# Mutating a minibinder against an IraD/Gp25-like domain

The surface covered by this 65-residue minibinder spans a helical stretch and neighbouring strands of an IraD/Gp25-like domain-containing protein from an unclassified *Candidatus* Kentron. It is a patch of nonpolar side chains with charged residues around it. All structures and effects on binding described here are computed, and none is measured.

Target sequence: MNAMSTAPPTGYDLSPNDWQPALDKGGVVEGVDDIDQCVRTILLTPKGADPHRPAFGSEIHDYVDWPPDRATPHLVRETVRALRAWEPRISEVDVVISHTMGHVTATIRWVPKGDVAARDTDVRLSQ

Starting binder sequence: PIEVPFQGPSGRIESVPVPVLPGTTREEFLWAYLAALMKKRHESDDPEEREDLWQAIQRVKELLQ

The two are predicted to dock like this:
Amino acid sequence: MNAMSTAPPTGYDLSPNDWQPALDKGGVVEGVDDIDQCVRTILLTPKGADPHRPAFGSEIHDYVDWPPDRATPHLVRETVRALRAWEPRISEVDVVISHTMGHVTATIRWVPKGDVAARDTDVRLSQ
Amino acid sequence: PIEVPFQGPSGRIESVPVPVLPGTTREEFLWAYLAALMKKRHESDDPEEREDLWQAIQRVKELLQ
Repeated sequence: MNAMSTAPPTGYDLSPNDWQPALDKGGVVEGVDDIDQCVRTILLTPKGADPHRPAFGSEIHDYVDWPPDRATPHLVRETVRALRAWEPRISEVDVVISHTMGHVTATIRWVPKGDVAARDTDVRLSQ
Repeated sequence: PIEVPFQGPSGRIESVPVPVLPGTTREEFLWAYLAALMKKRHESDDPEEREDLWQAIQRVKELLQ
């Protein structure tokens, strides 16, 4: 019963513009929405949590409790590394870490390969 | 933090604050510098400043390869 990710994206779900069944809209899910979900999954999955792919995910969880000035460079590094390793459909990644009232949030600005328009994904890294 | 200066295509000399801790390695400094550049670019509404920061970001990413 312990699924590593609920309905994880696979190579099928990671292909831009691939047709797939839409569960809530009855249409085609666009590739950029799939990328957004994959970015969240990559960052929020600790390395080692998927026994079939122990290298999958990120090491951000090692640093979320560090003092903000010490944590930020490590959080940026691990986010950039994880996305470069596991999300090949993006060409640009900018990462901004926010420490507010004991919360750590990453704003990831990314650009799909072949596109110029940036998208933002906000991920809460800590509680 | 120290103010790290840079100059981009606009010709302006700009800077970002970078925390430097005791024992900081070259790689650790570069990641801290990259984080500061990305943060400032995210906050900027000035197209020239955004382009200057973009170019600085690419140079630092290249050094980290």

The binder meets the target mainly through its first helix, with further contacts from a loop and its second helix. Each design carries a mutation in the binder and is compared with its parent, the best design so far.

## Design 1: p.Met38Arg

With p.Met38Arg, the binder's predicted affinity slips. In the parent, Met38 of the first helix lies against the target's Asp94 and Val95, but the variant cannot be placed reliably on the target. Although arginine could in principle pair with the aspartate, its bulky charged tip probably fits poorly beside the valine.

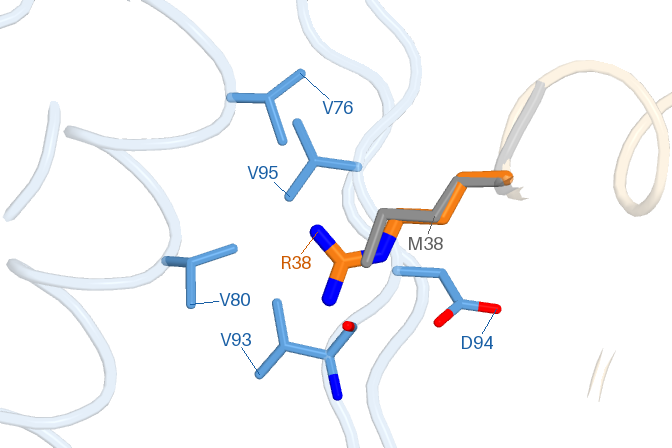
p.Met38Arg overlaid on the parent's pose near Asp94 and Val95, with the old side chain gray, the new one orange and target residues blue. Each close-up shows one of several predicted models, with close polar atoms joined by dashes; the discussion ignores those that don't recur across predictions.

## Design 2: p.Lys39Asp

The mutation p.Lys39Asp seems to hurt predicted binding. Lys39, also in the first helix, rests on the target's Val96, and no dependable complex emerges with aspartate. Lysine has a long hydrocarbon stem that can cover a valine, whereas aspartate probably brings charge too close to that nonpolar surface.

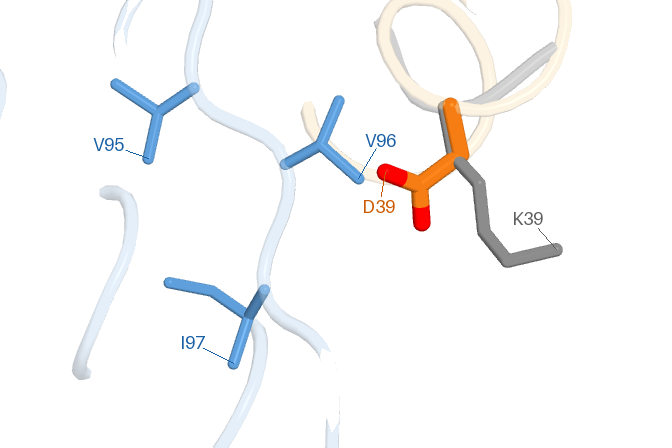
p.Lys39Asp overlaid on the parent's pose near the target's Val95, Val96 and Ile97.

## Design 3: p.Ala35Lys

The binder with p.Ala35Lys is predicted to be weaker than its parent. Ala35 presents a methyl group from the first helix to the target's Val76. With lysine the binding mode becomes uncertain, which suggests too little room for a long, charged side chain.

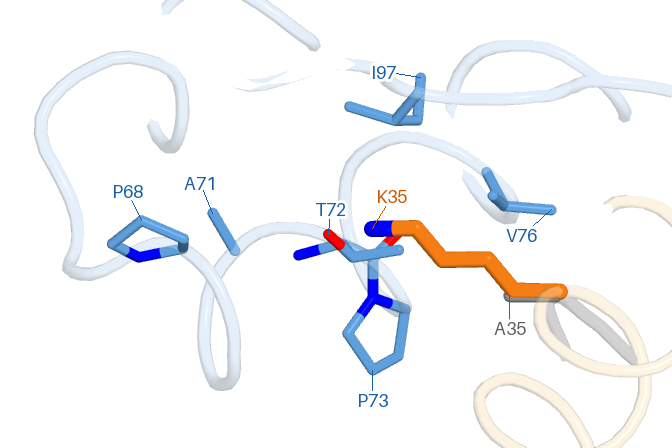
p.Ala35Lys overlaid on the parent's pose near the target's Thr72, Pro73 and Val76.

## Design 4: p.His42Ile

In the prediction, p.His42Ile leaves the binder holding the target far more tightly. His42 of the first helix touches only the target's Val96. Isoleucine keeps that contact, extends it to Asp94 and Arg109, and forms a hydrogen bond from its backbone to Arg109. An aliphatic side chain probably fits these strands better than the polar imidazole ring.

Contacts also appear farther away: the binder's Leu21 reaches the target's Asp69, and its Glu28 touches and hydrogen-bonds to the target's His74. The whole binder may therefore be better seated. This design becomes the parent.

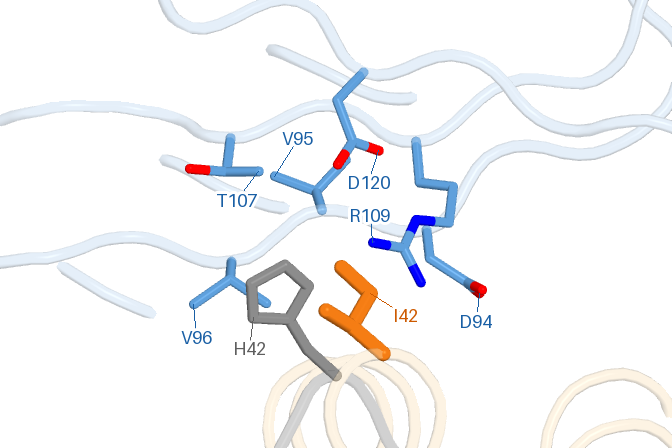
p.His42Ile beside the target's Asp94, Val96 and Arg109.

## Design 5: p.Glu27Trp

The p.Glu27Trp variant is predicted to fall far short of its parent. Glu27, early in the first helix, forms a salt bridge with the target's Arg81. Tryptophan cannot supply the negative charge, and the complex is no longer well defined. Either the lost ion pair or the added bulk could be responsible.

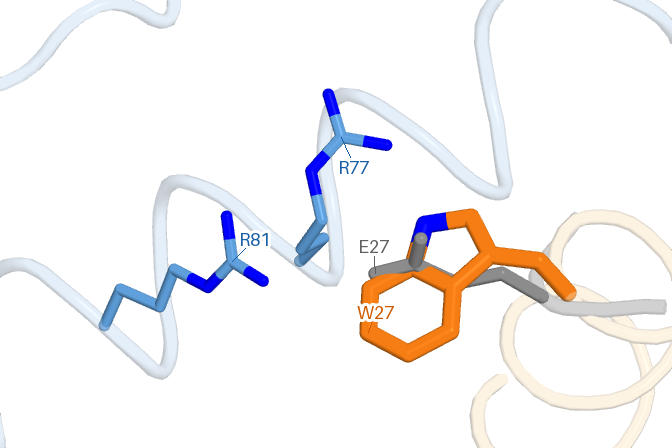
p.Glu27Trp overlaid on the parent's pose near the target's Arg77 and Arg81.

## Design 6: p.Arg41Gln

When p.Arg41Gln is made, predicted affinity drops sharply. In the parent, Arg41 reaches from the first helix to form salt bridges with the target's Glu92 and Asp94. Glutamine is shorter and neutral, and the variant has no reliable bound position. This acidic strand appears to need a positive partner.

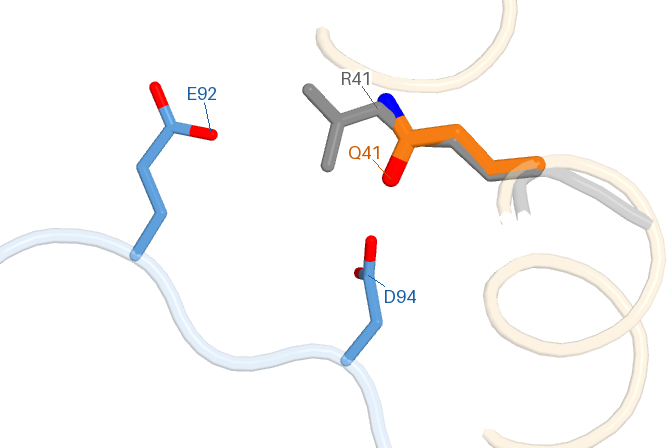
p.Arg41Gln overlaid on the parent's pose near the target's Glu92 and Asp94.

## Design 7: p.Glu28Leu

The computed effect of p.Glu28Leu is to hurt binding. Glu28 of the first helix both touches and hydrogen-bonds to the target's His74. Leucine retains the contact but has no polar group for the bond. That loss may contribute, although a single substitution cannot separate it from the change in shape.

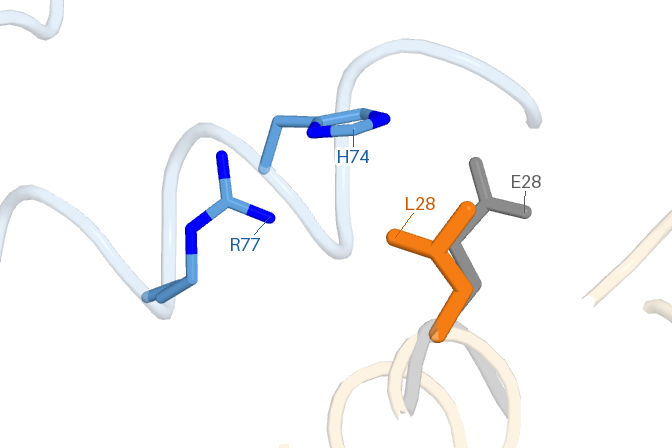
p.Glu28Leu beside the target's His74 and Arg77.

## Design 8: p.Ile57Phe

A binder carrying p.Ile57Phe is expected to be much weaker than the parent. Ile57, in the second helix, only grazes the target's Asp94, yet phenylalanine leaves the docking unresolved. So light a contact does not explain the result. The ring may crowd the interface or disturb the binder's own helices.

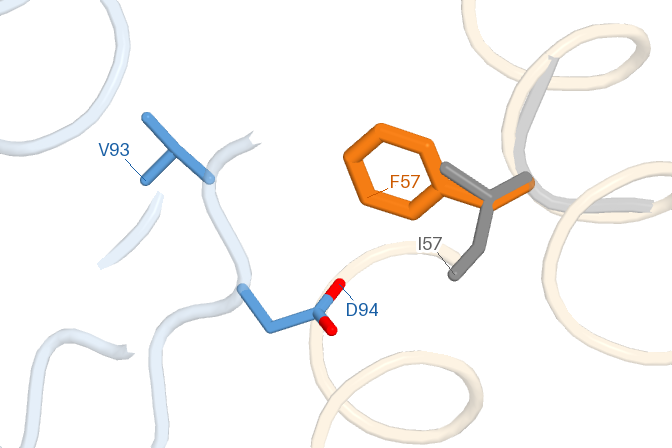
p.Ile57Phe overlaid on the parent's pose near the target's Val93 and Asp94.

## Design 9: p.Pro19Ser

With p.Pro19Ser, the modelled binder holds the target about as tightly as before. Pro19, in the loop, leans on the target's Asp69, which serine only brushes. Meanwhile, the backbone of the binder's Pro22 gains a hydrogen bond to the target's Arg70, perhaps offsetting the loss. The parent keeps its proline.

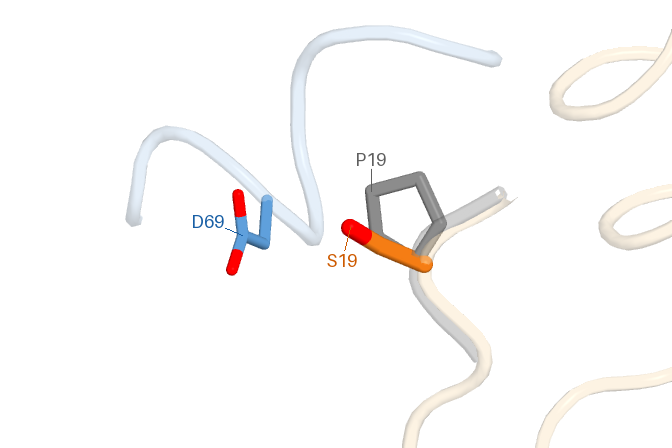
p.Pro19Ser beside the target's Asp69.

## Design 10: p.Glu27Tyr

Predicted binding of the p.Glu27Tyr variant is far below the parent's. The salt bridge to the target's Arg81 is again removed, and again no convincing complex results. Tyrosine offers a hydroxyl group, but a neutral hydrogen-bonding ring is apparently no substitute for the carboxylate.

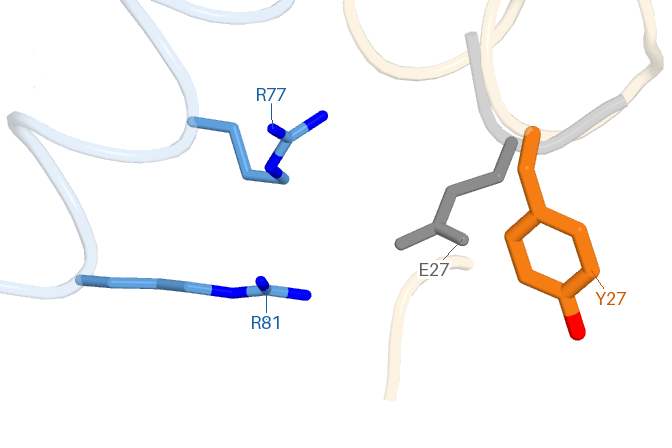
p.Glu27Tyr overlaid on the parent's pose near the target's Arg77 and Arg81.

## Design 11: p.Leu21Pro

Once p.Leu21Pro is introduced, predicted affinity climbs. Leucine and proline at this loop position both lie against the target's Asp69 and Arg70, so the contacts alone do not explain the gain. Proline restricts backbone rotation and may hold the loop in a shape suited to binding. This design becomes the parent and retains Ile42.

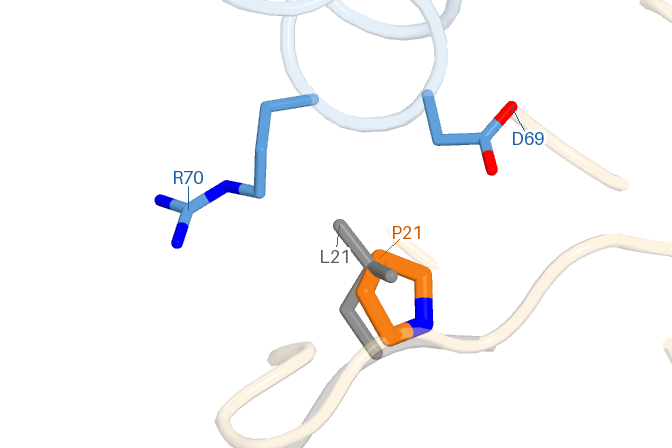
p.Leu21Pro beside the target's Asp69 and Arg70.

## Design 12: p.Ile42Ser

The mutation p.Ile42Ser appears to hurt predicted binding severely. The parent's Ile42 covers the target's Asp94, Val96 and Arg109, with a backbone hydrogen bond to the last. Serine has the same backbone groups, yet its placement on the target is uncertain. A small polar side chain probably lacks the nonpolar bulk that seats this end of the helix.

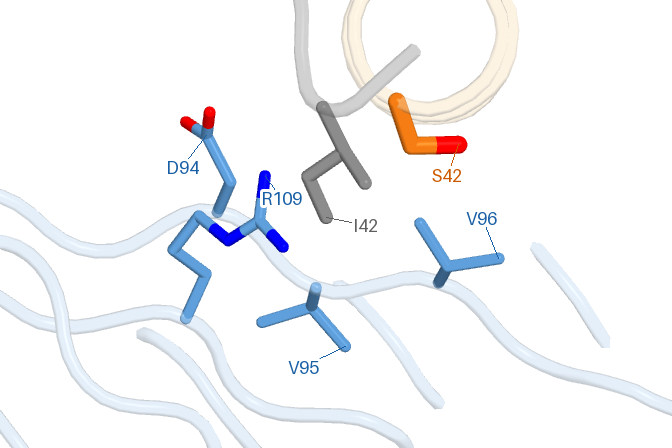
p.Ile42Ser with the target's Asp94, Val95, Val96 and Arg109.

## Design 13: p.Ala32Gly

The p.Ala32Gly binder is predicted to be weaker than its parent. Ala32 of the first helix sits against the target's Pro73, while glycine hardly reaches it. The binder's Pro21 also loses its contacts with the target's Asp69 and Arg70. Removing the methyl group probably loosens the fit, and glycine may make the helix less stable.

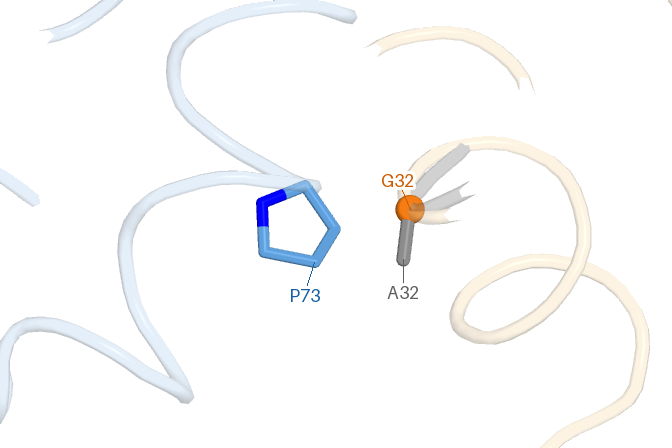
p.Ala32Gly beside the target's Pro73.

## Design 14: p.Pro21Ser

Judging from the model, p.Pro21Ser leaves the binder less tightly bound. Pro21 rests on the target's Asp69 and Arg70, but serine makes no lasting contact. Since leucine also reaches these residues, the loop seems to use a nonpolar side chain to touch them, with proline perhaps adding rigidity.

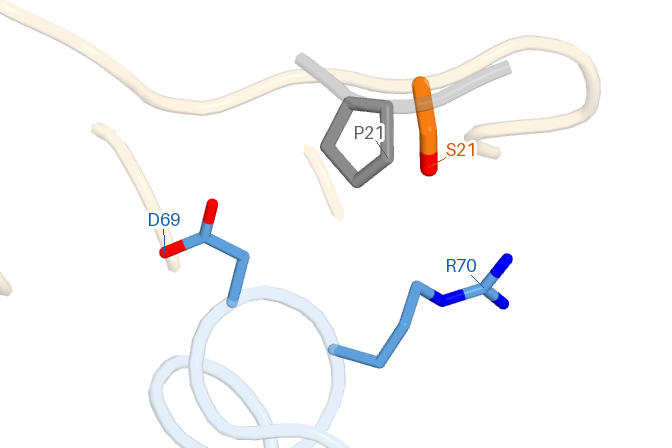
p.Pro21Ser beside the target's Asp69 and Arg70.

## Design 15: p.Lys61Tyr

The p.Lys61Tyr variant outperforms its parent in predicted binding. In the starting design, Lys61 of the second helix bonds to the target's Asp94 and Val93 backbone while lying near the like-charged Arg84. In the current parent, however, it has no persistent contact.

Tyrosine settles against the target's Val80 and Arg84. Its ring can plausibly cover the valine and lie along the arginine without charge repulsion. This design becomes the parent and retains Pro21 and Ile42.

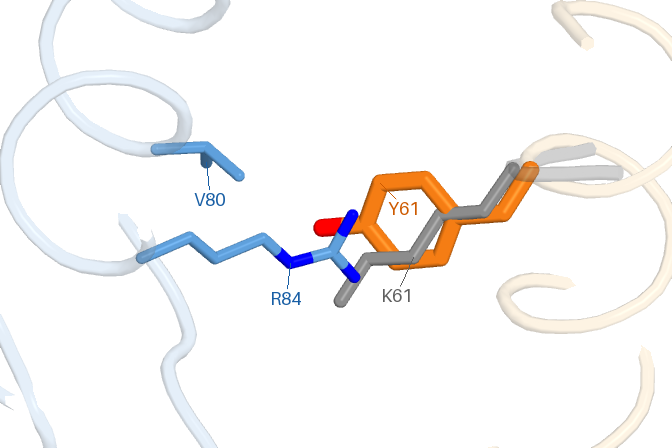
p.Lys61Tyr beside the target's Val80 and Arg84.

## Design 16: p.Ile42Leu

With p.Ile42Leu, predicted affinity is essentially preserved. Leucine gives up the contact with the target's Asp94 but still covers Val96 and Arg109 and keeps the backbone hydrogen bond. Taken with histidine and serine, this suggests that aliphatic bulk matters more here than the exact branching. Ile42 stays in the parent.

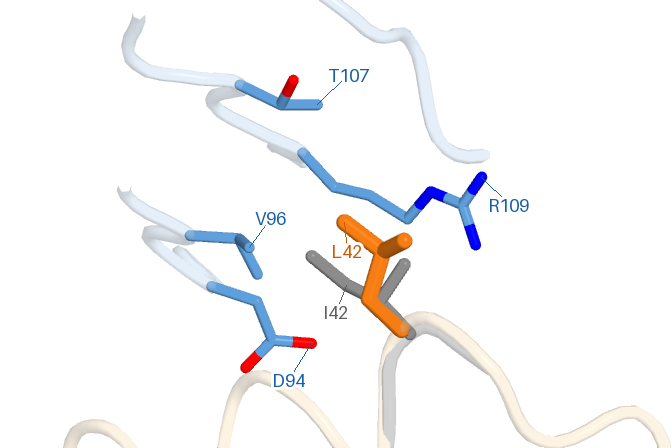
p.Ile42Leu beside the target's Asp94, Val96 and Arg109.

## Design 17: p.Glu28Val

The mutation p.Glu28Val seems to matter little for predicted binding. In this parent, Glu28 forms a salt bridge with the target's Arg70 as well as touching and hydrogen-bonding to His74. Valine loses these interactions and rests on the target's Pro73 instead.

The polar bonds are thus replaceable. The new nonpolar contact may compensate in a way that leucine on His74 does not, although the two variants have different parents. Glu28 is retained.

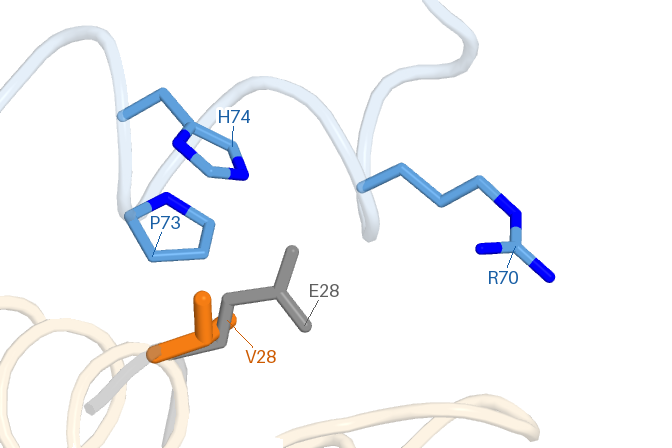
p.Glu28Val beside the target's Arg70, Pro73 and His74.

## Design 18: p.Glu62Ala

The binder with p.Glu62Ala is comparable to its parent in predicted affinity. Neither glutamate nor alanine at this second-helix position maintains contact with the target, and both suit a helix, which probably explains the tolerance. The mutation is not carried forward.

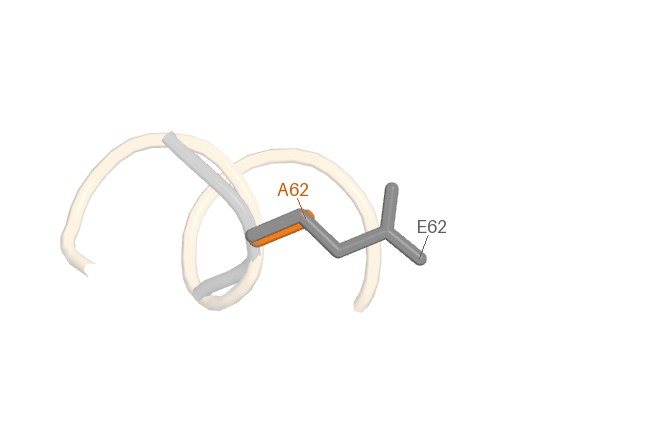
p.Glu62Ala, with no target residue close enough to be drawn.

## Design 19: p.Glu27Phe

According to the prediction, p.Glu27Phe leaves the binder far less tightly bound. Phenylalanine removes the salt bridge to the target's Arg81 and, like tryptophan and tyrosine, yields no trustworthy complex. The shared loss of charge is a likely cause, but all these replacements are aromatic, so bulk may also contribute.

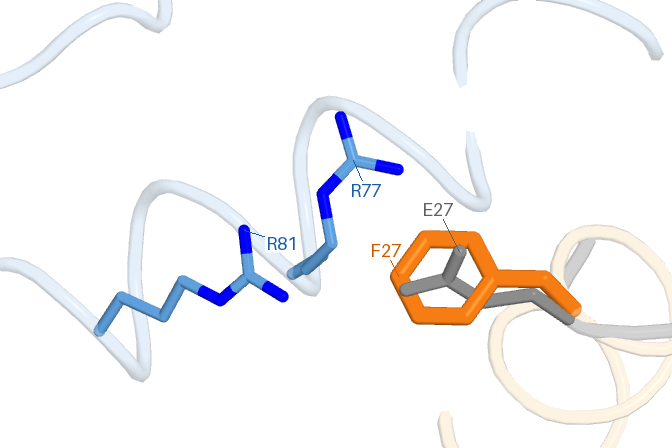
p.Glu27Phe overlaid on the parent's pose near the target's Arg77 and Arg81.

## The resulting binder

The best design is design 15, which carries p.Leu21Pro + p.His42Ile + p.Lys61Tyr. It is predicted to bind far better than the starting binder, and its interface is modelled with confidence.

Final binder sequence: PIEVPFQGPSGRIESVPVPVPPGTTREEFLWAYLAALMKKRIESDDPEEREDLWQAIQRVYELLQ

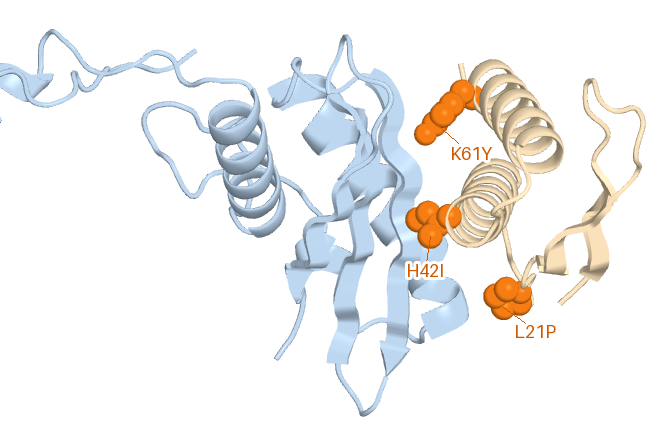
The whole final complex, with the target pale blue, the binder pale orange and the side chains at positions 21, 42 and 61 as orange spheres.

## What the predictions favor against this target

The predictions favor a close nonpolar fit along the binder's first helix. Alanines at positions 32 and 35 suit the target's Pro73 and Val76, while the hydrocarbon portions of Met38 and Lys39 suit the strand from Asp94 to Val96. Position 42 needs an aliphatic residue such as isoleucine or leucine over the target's Val96 and Arg109. The binder's Trp31 spans the target's Pro73, Val76, Arg77 and Val80, although no mutation tests its importance.

Around this patch, complementary charges are favored: glutamate at binder position 27 opposite the target's Arg81, and arginine at position 41 opposite Glu92 and Asp94. At the edges, proline at position 21 suits the target's Asp69 and Arg70, and tyrosine at position 61 suits Val80 and Arg84. Binder positions 19 and 62 tolerate the substitutions tried, and position 28 accepts glutamate or valine but fares worse with leucine.

The changes to avoid in the binder are aromatic rings at 27 and phenylalanine at 57, loss of the positive charge at 41, and serine or glycine where positions 21, 32 and 42 supply nonpolar contact. The predictions also disfavor putting lysine at 35, arginine at 38 or aspartate at 39, each of which would bring a charge close to one of the target's valines.